# A helical minibinder against a Sphingomonadales transcriptional regulator

The starting design is a 65-residue minibinder of four helices, which lays its second helix across a transcriptional regulator from Sphingomonadales.

Target sequence: MQPTDFLSIVTPAAKDRFTIGELSSEFGVTARTIRFYESEGLLSPAREGQARIYSKRDRARLGWILRGKRVGFSLADIAELLDMYENAGPAKQRRALADRVEGRVEALEAQRDDLEATIAELQQFLNTLQTLPAEAGISERTS

Starting binder sequence: PEGFYRRLFPSPEDFARFVNDYLYIQGSDEEGIDLLIKLARILIERYPDYREIAEAVIEELERRR

Modelled complex:
């Protein structure tokens, strides 16, 4: 483990030009995925002839995109947060992120409540089926 | 089975990369630095394999306050 390596990257001498192959290898994603994010306006590589050259900013944005997707944000949410960072700065982006996280929590709570309701409905239906007799669809059940 | 913070930062090196990219590209205000320190402490508490790198991150972030 090389804990001091990240400290040296704060210097201006850090690498700031990346090919699509280098990003693909570093992040473990396909070139097609990277091109997809470019087509969605999330990455903006420069052109050198026919080659796409990604900046350190593009590399950081790709990292953000992948992290957001891993924790369940939609691409639309990720795009808005990235645009907020550029246009309004980190404080406003943090507020927008908090709003998105709150929305995720609320959605998950609603899903939990729906699951609990469905389980209760199935348990009631099961009880109804078990009270039908075996020969005529009616059975006796004591509670 | 992976917890939220492990999905967000799958390795100690990924967390360090995130911090470095954030500071290099965007800079950070005091609230941003405080958030990163809190995230590092959560990782230390929950995942022993993150301790060495997360402690180094905290030392650097404290220097920037």
């Amino acid at each position: 483990m090389q804990p001091t390596d990240f400290l040296s990257i704060v210097t201006p001498a850090a690498k700031d030009r990346f090919t699509i192959g280098e990003l693909s290898s570093e992040f473990g994603v396909t070139a097609r995925t990277i091109r997809f994010y470019e087509s969605e306006g999330l990455l903006s590589p420069a052109r050198e002839g026919q080659a796409r050259i990604y900046s350190k900013r593009d590399r950081a944005r790709l990292g953000w995109i992948l992290r957001g997707k891993r924790v369940g944000f939609s691409l639309a949410d990720i795009a808005e947060l990235l645009d907020m960072y550029e246009n309004a700065g980190p404080a406003k982006q943090r507020r927008a992120l908090a709003d998105r996280v709150e929305g995720r929590v609320e959605a998950l709570e609603a899903q939990r409540d729906d699951l609990e309701a469905t389980i209760a409905e199935l348990q009631q239906f099961l009880n109804t089926l078990q009270t039908l007799p075996a020969e005529a669809g009616i059975s006796e059940r004591t509670s | 089975p992976e917890g939220f913070y492990r999905r967000l930062f799958p390795s100690p090196e990924d967390f360090a990369r995130f911090v470095n990219d954030y500071l290099y590209i965007q800079g950070s205000d005091e609230e941003g630095i405080d958030l990163l320190i809190k995230l590092a402490r959560i990782l230390i508490e929950r995942y022993p394999d993150y301790r060495e790198i997360a402690e180094a991150v905290i030392e650097e972030l404290e220097r920037r306050r």

Every structure and outcome here is computed, with no affinity measured at the bench.

Binder helix 1 and the following loop rest against target Arg67, Arg70 and Val71. Helix 2 runs past target Trp64 and Ala60 toward Lys56, Arg57 and Tyr85, while helix 4 lies by the target's amino terminus. Binder Asp14, Arg17 and Asp21 form salt bridges with target Arg67, Glu26 and Arg59, respectively, and binder Asp29 and Glu31 pair with target Arg94.

Each candidate carries one binder mutation and is compared with the baseline, the best design up to that point.

## Around target Lys56, Val71 and the amino terminus

The first candidate, p.Tyr24Leu, replaces a helix 2 ring that leans on target Lys56. Its predicted binding is on par with the baseline's. Leucine reaches the same lysine, so an aliphatic side chain seems to serve as well as a ring.

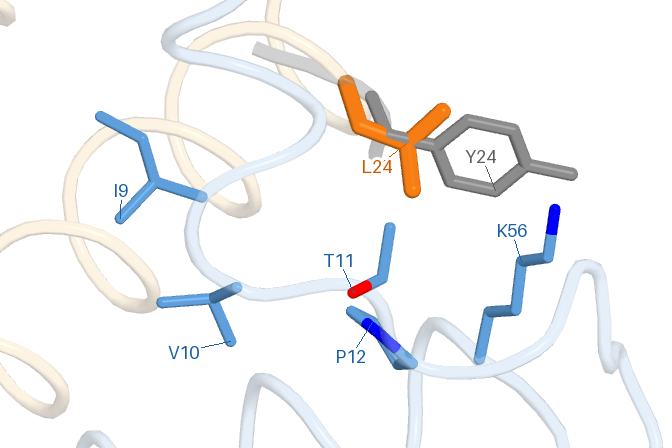
p.Tyr24Leu near target Val10, Thr11 and Lys56, with the old side chain gray, the new one orange and target residues blue. Here and below, any dashes link polar atoms that lie close in one sampled model; some don't hold up in repeat predictions, and the text doesn't count them.

In helix 4, p.Ala56Lys lengthens a residue that only grazes target Pro3 and Phe6. Predicted affinity comes out flat. Lysine merely brushes Phe6, and a backbone hydrogen bond that appears between binder Gln26 and target Tyr85 brings no evident benefit.

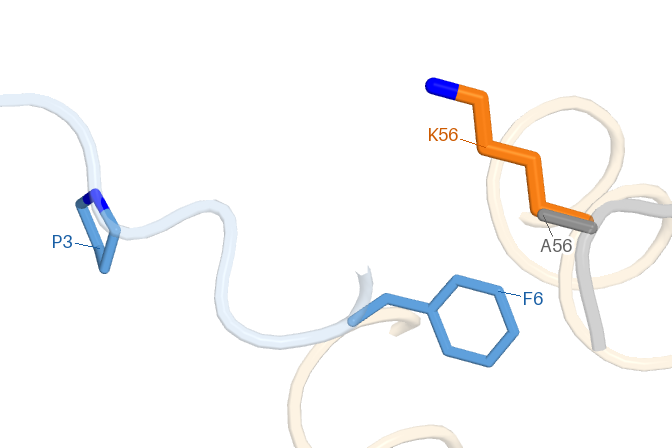
p.Ala56Lys beside target Pro3 and Phe6.

Next, p.Leu8Asp changes a helix 1 residue that sits against target Val71 and hydrogen-bonds through its backbone to target Arg70. This candidate is expected to lose a great deal of affinity. It cannot be placed reliably on the target, so its contacts are unknown. Despite the nearby arginines, a short carboxylate is probably a poor substitute for leucine's snug hydrophobic fit.

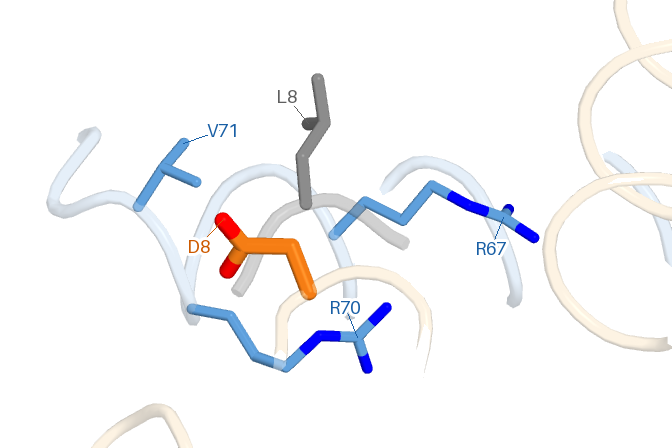
p.Leu8Asp laid onto the baseline's pose, with target Arg67, Arg70 and Val71.

With p.Glu60Asn, helix 4 gives up an acidic side chain that touches target Leu7. The mutation leaves modelled binding where it was. Asparagine meets target Phe6 instead, apparently an even trade.

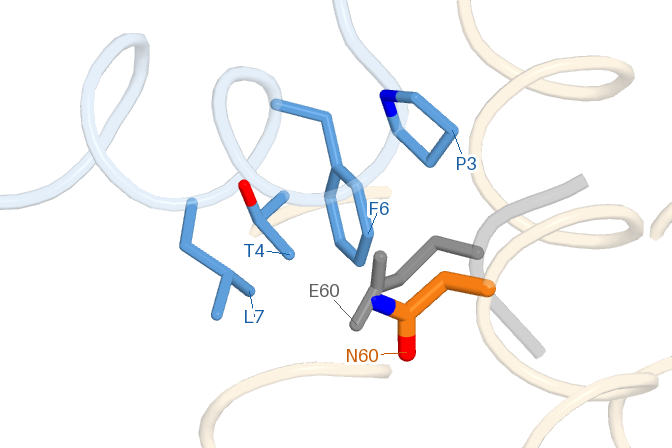
p.Glu60Asn near target Pro3, Phe6 and Leu7.

Further along, p.Arg64Gln alters a residue with no persistent target contact. Affinity is estimated to be close to the baseline's. Glutamine finds no lasting partner either, and the starting design remains the baseline.

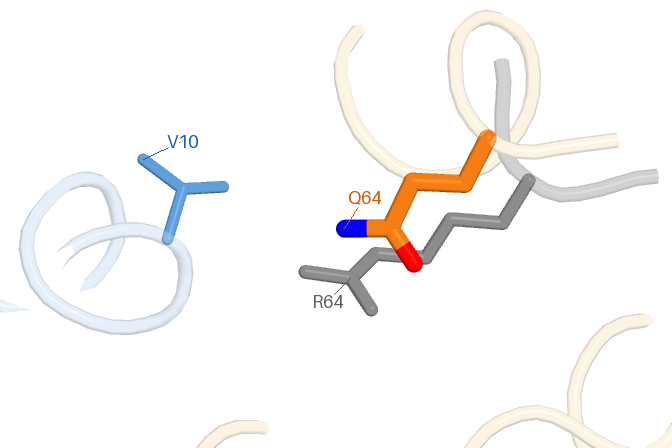
p.Arg64Gln with target Val10.

## Along helix 2 and out to the rim

The mutation p.Phe18His swaps the helix 2 ring that lies against target Trp64 and Arg67. Binding is computed to be about as strong as the baseline's. Histidine loses Trp64 but keeps Arg67 and hydrogen-bonds to it. Binder Leu8 also gains contact with that arginine, and binder Asp29 with target Pro90, so the gains may offset the loss.

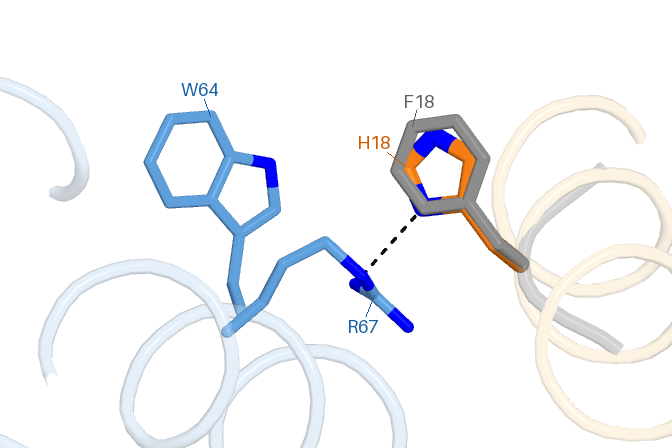
p.Phe18His with target Trp64 and Arg67.

Near the end of that helix, p.Ile25Val trims a side chain resting on target Arg57. The affinity prediction stays level. Valine makes only a glancing contact with target Ala60, which suggests that isoleucine's contact contributes little.

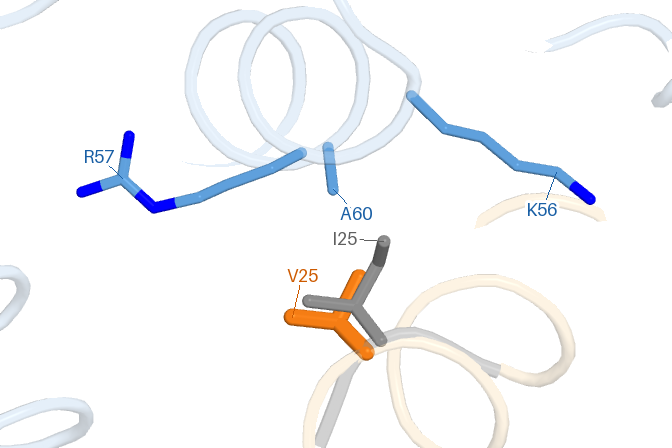
p.Ile25Val among target Lys56, Arg57 and Ala60.

In helix 3, p.Gly32Asp puts an acid where glycine just skims target Arg94. The candidate is predicted to keep the baseline's affinity. Aspartate forms a salt bridge with Arg94, but binder Glu31 loses its own and simply lies against the arginine. The ion pair appears only to have changed hands.

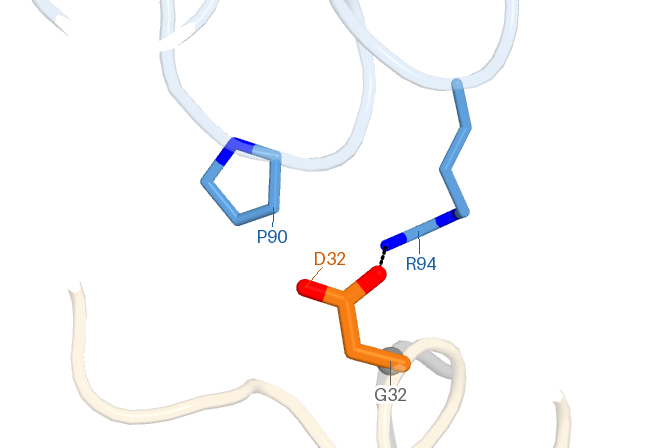
p.Gly32Asp near target Pro90 and Arg94.

In helix 4, p.Glu52Pro replaces a residue that contacts target Pro3. The change does not appreciably shift predicted binding. Proline has no stable target contact, so this edge interaction looks dispensable. None of these candidates displaces the starting design.

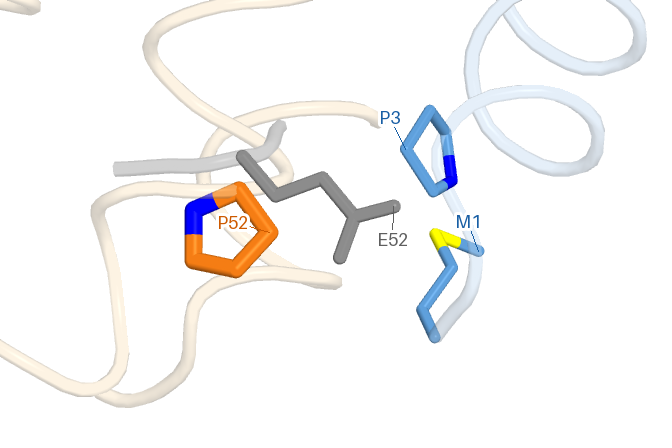
p.Glu52Pro beside target Met1 and Pro3.

## The face toward target Ala60, Trp64 and Tyr85

The candidate p.Ile25Phe puts a ring in place of the isoleucine lying against target Arg57. Its estimated affinity is higher than the baseline's, and it becomes the new baseline. Phenylalanine spans target Lys56, Arg57, Ala60 and Tyr85, while binder Leu8 picks up target Arg67. Lysine and arginine have long hydrocarbon stems, and the ring probably covers a surface here that isoleucine and valine are both too small to span.

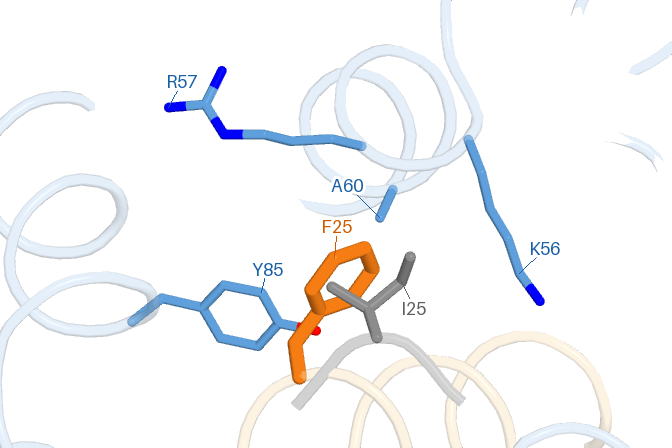
p.Ile25Phe among target Lys56, Arg57, Ala60 and Tyr85.

Next door, p.Gln26Leu replaces an amide that now touches target Tyr85 and hydrogen-bonds to target Gln93. Modelled binding matches the baseline's. Leucine keeps Tyr85 but cannot make the hydrogen bond, which seems to matter little. Elsewhere, target Arg67 exchanges its contacts with binder Leu8 for a backbone hydrogen bond with binder Asp14, and comes close to the like charge of binder Arg17.

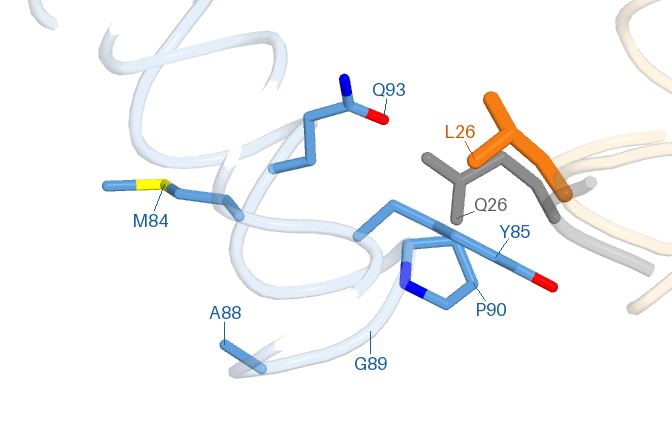
p.Gln26Leu near target Tyr85, Pro90 and Gln93.

With p.Tyr22His, helix 2 loses a tyrosine that hydrogen-bonds to target Arg94. Predicted affinity registers no real change. Histidine only brushes target Tyr85, target Arg67 again shifts from binder Leu8 to Asp14, and binder Gln26 lets go of target Gln93. The tyrosine's hydrogen bond is apparently expendable, and the baseline stands.

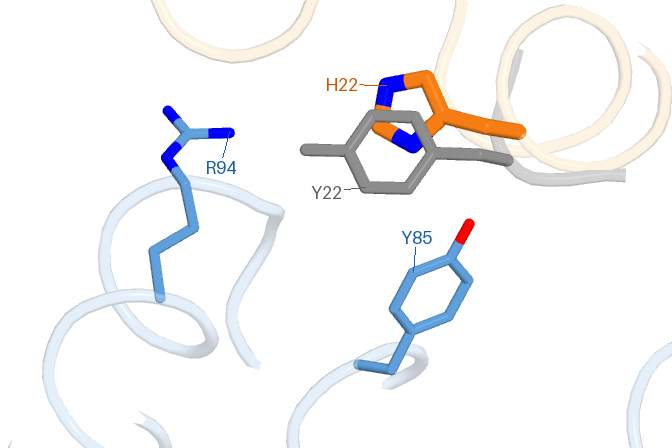
p.Tyr22His with target Tyr85 and Arg94.

The mutation p.Phe18Ala reduces the ring against target Trp64 and Arg67 to a methyl group. This candidate is expected to gain affinity, and it becomes the baseline. Alanine still touches Trp64, and the backbone hydrogen bond to Arg67 passes from binder Leu8 to Asp14. Binder Arg17 nears that arginine, while binder Tyr22 and Gln26 lose their hydrogen bonds to target Arg94 and Gln93. These contacts do not explain the gain. Perhaps removing bulk lets the helix settle more comfortably, which histidine, itself a ring, would not allow.

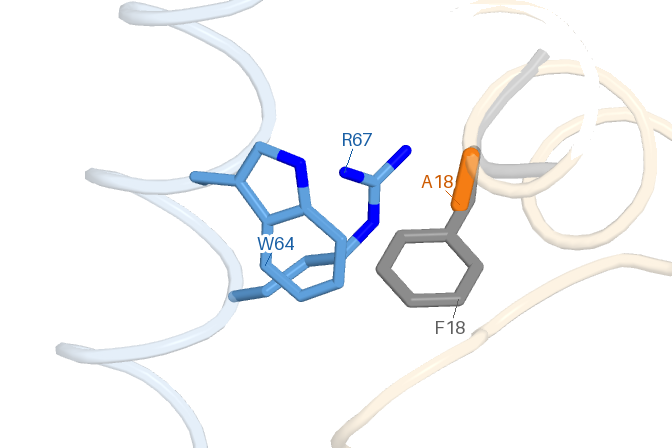
p.Phe18Ala with target Trp64 and Arg67.

One helical turn away, p.Tyr22Leu replaces a tyrosine that now only grazes target Tyr85, Pro90 and Arg94. The mutation shifts predicted binding favorably and is carried forward alongside binder Phe25 and Ala18. Leucine nestles against target Trp64 and Tyr85. Binder Phe9 now reaches Trp64, binder Gln26 hydrogen-bonds to it, and binder Gly27 makes a backbone hydrogen bond with Tyr85. In exchange, binder Arg17 leaves target Phe27 and binder Tyr24 leaves target Lys56.

A compact hydrophobe probably suits these aromatic neighbors better than a polar ring does. Histidine was tried with binder Phe18 still present, however, so leucine's benefit may depend on the room alanine leaves.

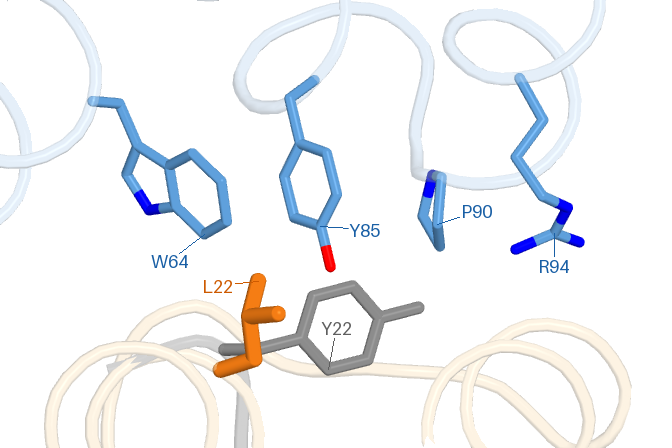
p.Tyr22Leu among target Trp64, Tyr85, Pro90 and Arg94.

## The patches at target Phe6 and Val71

In helix 4, p.Ala56Leu enlarges a residue that has no sustained target contact in this baseline. Estimated affinity stays near the baseline's, so the mutation is not kept. Leucine does reach target Phe6, but as with lysine, extra length at this edge seems to add little.

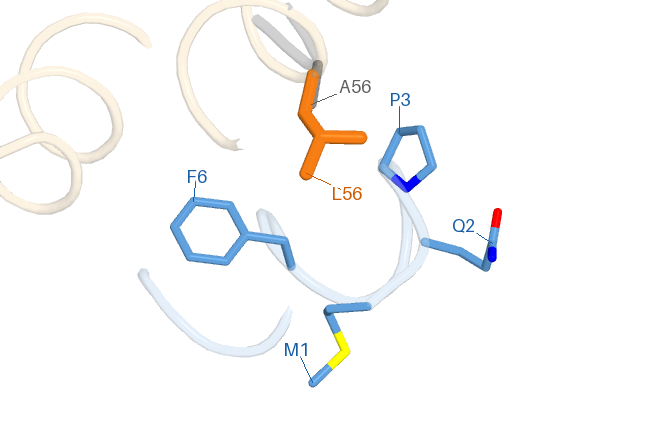
p.Ala56Leu near target Pro3 and Phe6.

In helix 1, p.Leu8Phe enlarges the leucine that lies against target Arg67 and Val71, its backbone bonded to target Arg70. Predicted binding is weaker than the baseline's, and leucine stays. Phenylalanine keeps those contacts and adds target Trp64, but binder Phe9 and Gln26 lose their hold on that tryptophan, and binder Asp14 loses its salt bridge to Arg70. The ring probably crowds out its neighbors. Taken with the aspartate result, this suggests that the site selects for both size and hydrophobicity.

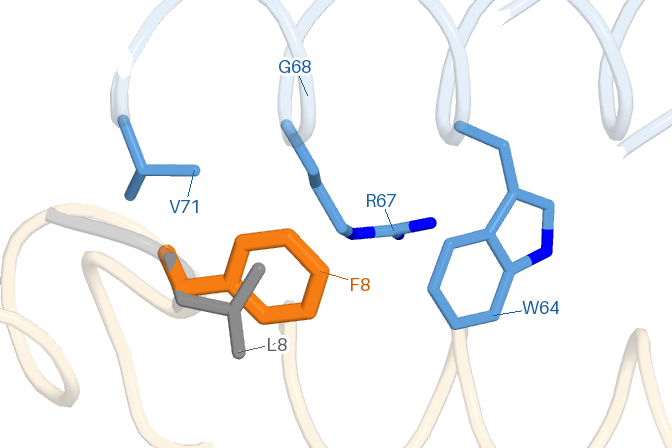
p.Leu8Phe among target Trp64, Arg67 and Val71.

## The assembled interface

The best design combines p.Ile25Phe, p.Phe18Ala and p.Tyr22Leu, all on one face of helix 2. Its interface is modelled with confidence, and its predicted binding is far stronger than that of the starting design.

Final binder sequence: PEGFYRRLFPSPEDFARAVNDLLYFQGSDEEGIDLLIKLARILIERYPDYREIAEAVIEELERRR

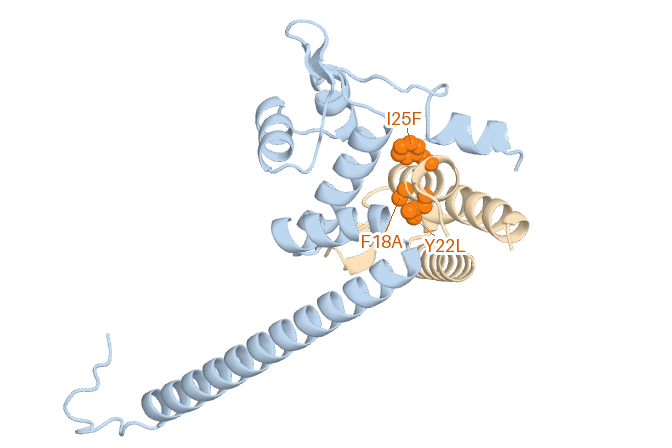
The whole final complex, with the target pale blue, the binder pale orange and the side chains that differ from the start as orange spheres.

The predictions favor a hydrophobic face of carefully graded size. That means a broad ring at binder position 25 over target Lys56, Arg57 and Ala60, a small residue at 18 against target Trp64, and leucine at 22 against target Trp64 and Tyr85. They also favor leucine at binder position 8, beside target Arg67 and Val71.

Around this core, binder Asp14 pairs with target Arg67 and Arg70, binder Arg17 with target Glu26, binder Asp21 with target Arg59, and binder Asp29 and Glu31 with target Arg94. These charged positions were never mutated, so their individual worth is untested.

The modelled target is largely indifferent to the substitutions tried in helix 4, at binder positions 24 and 26, and to another acid near its Arg94. What the predictions disfavor is aspartate or a bulky ring at binder position 8, where even an added contact can come at the expense of the surrounding interface.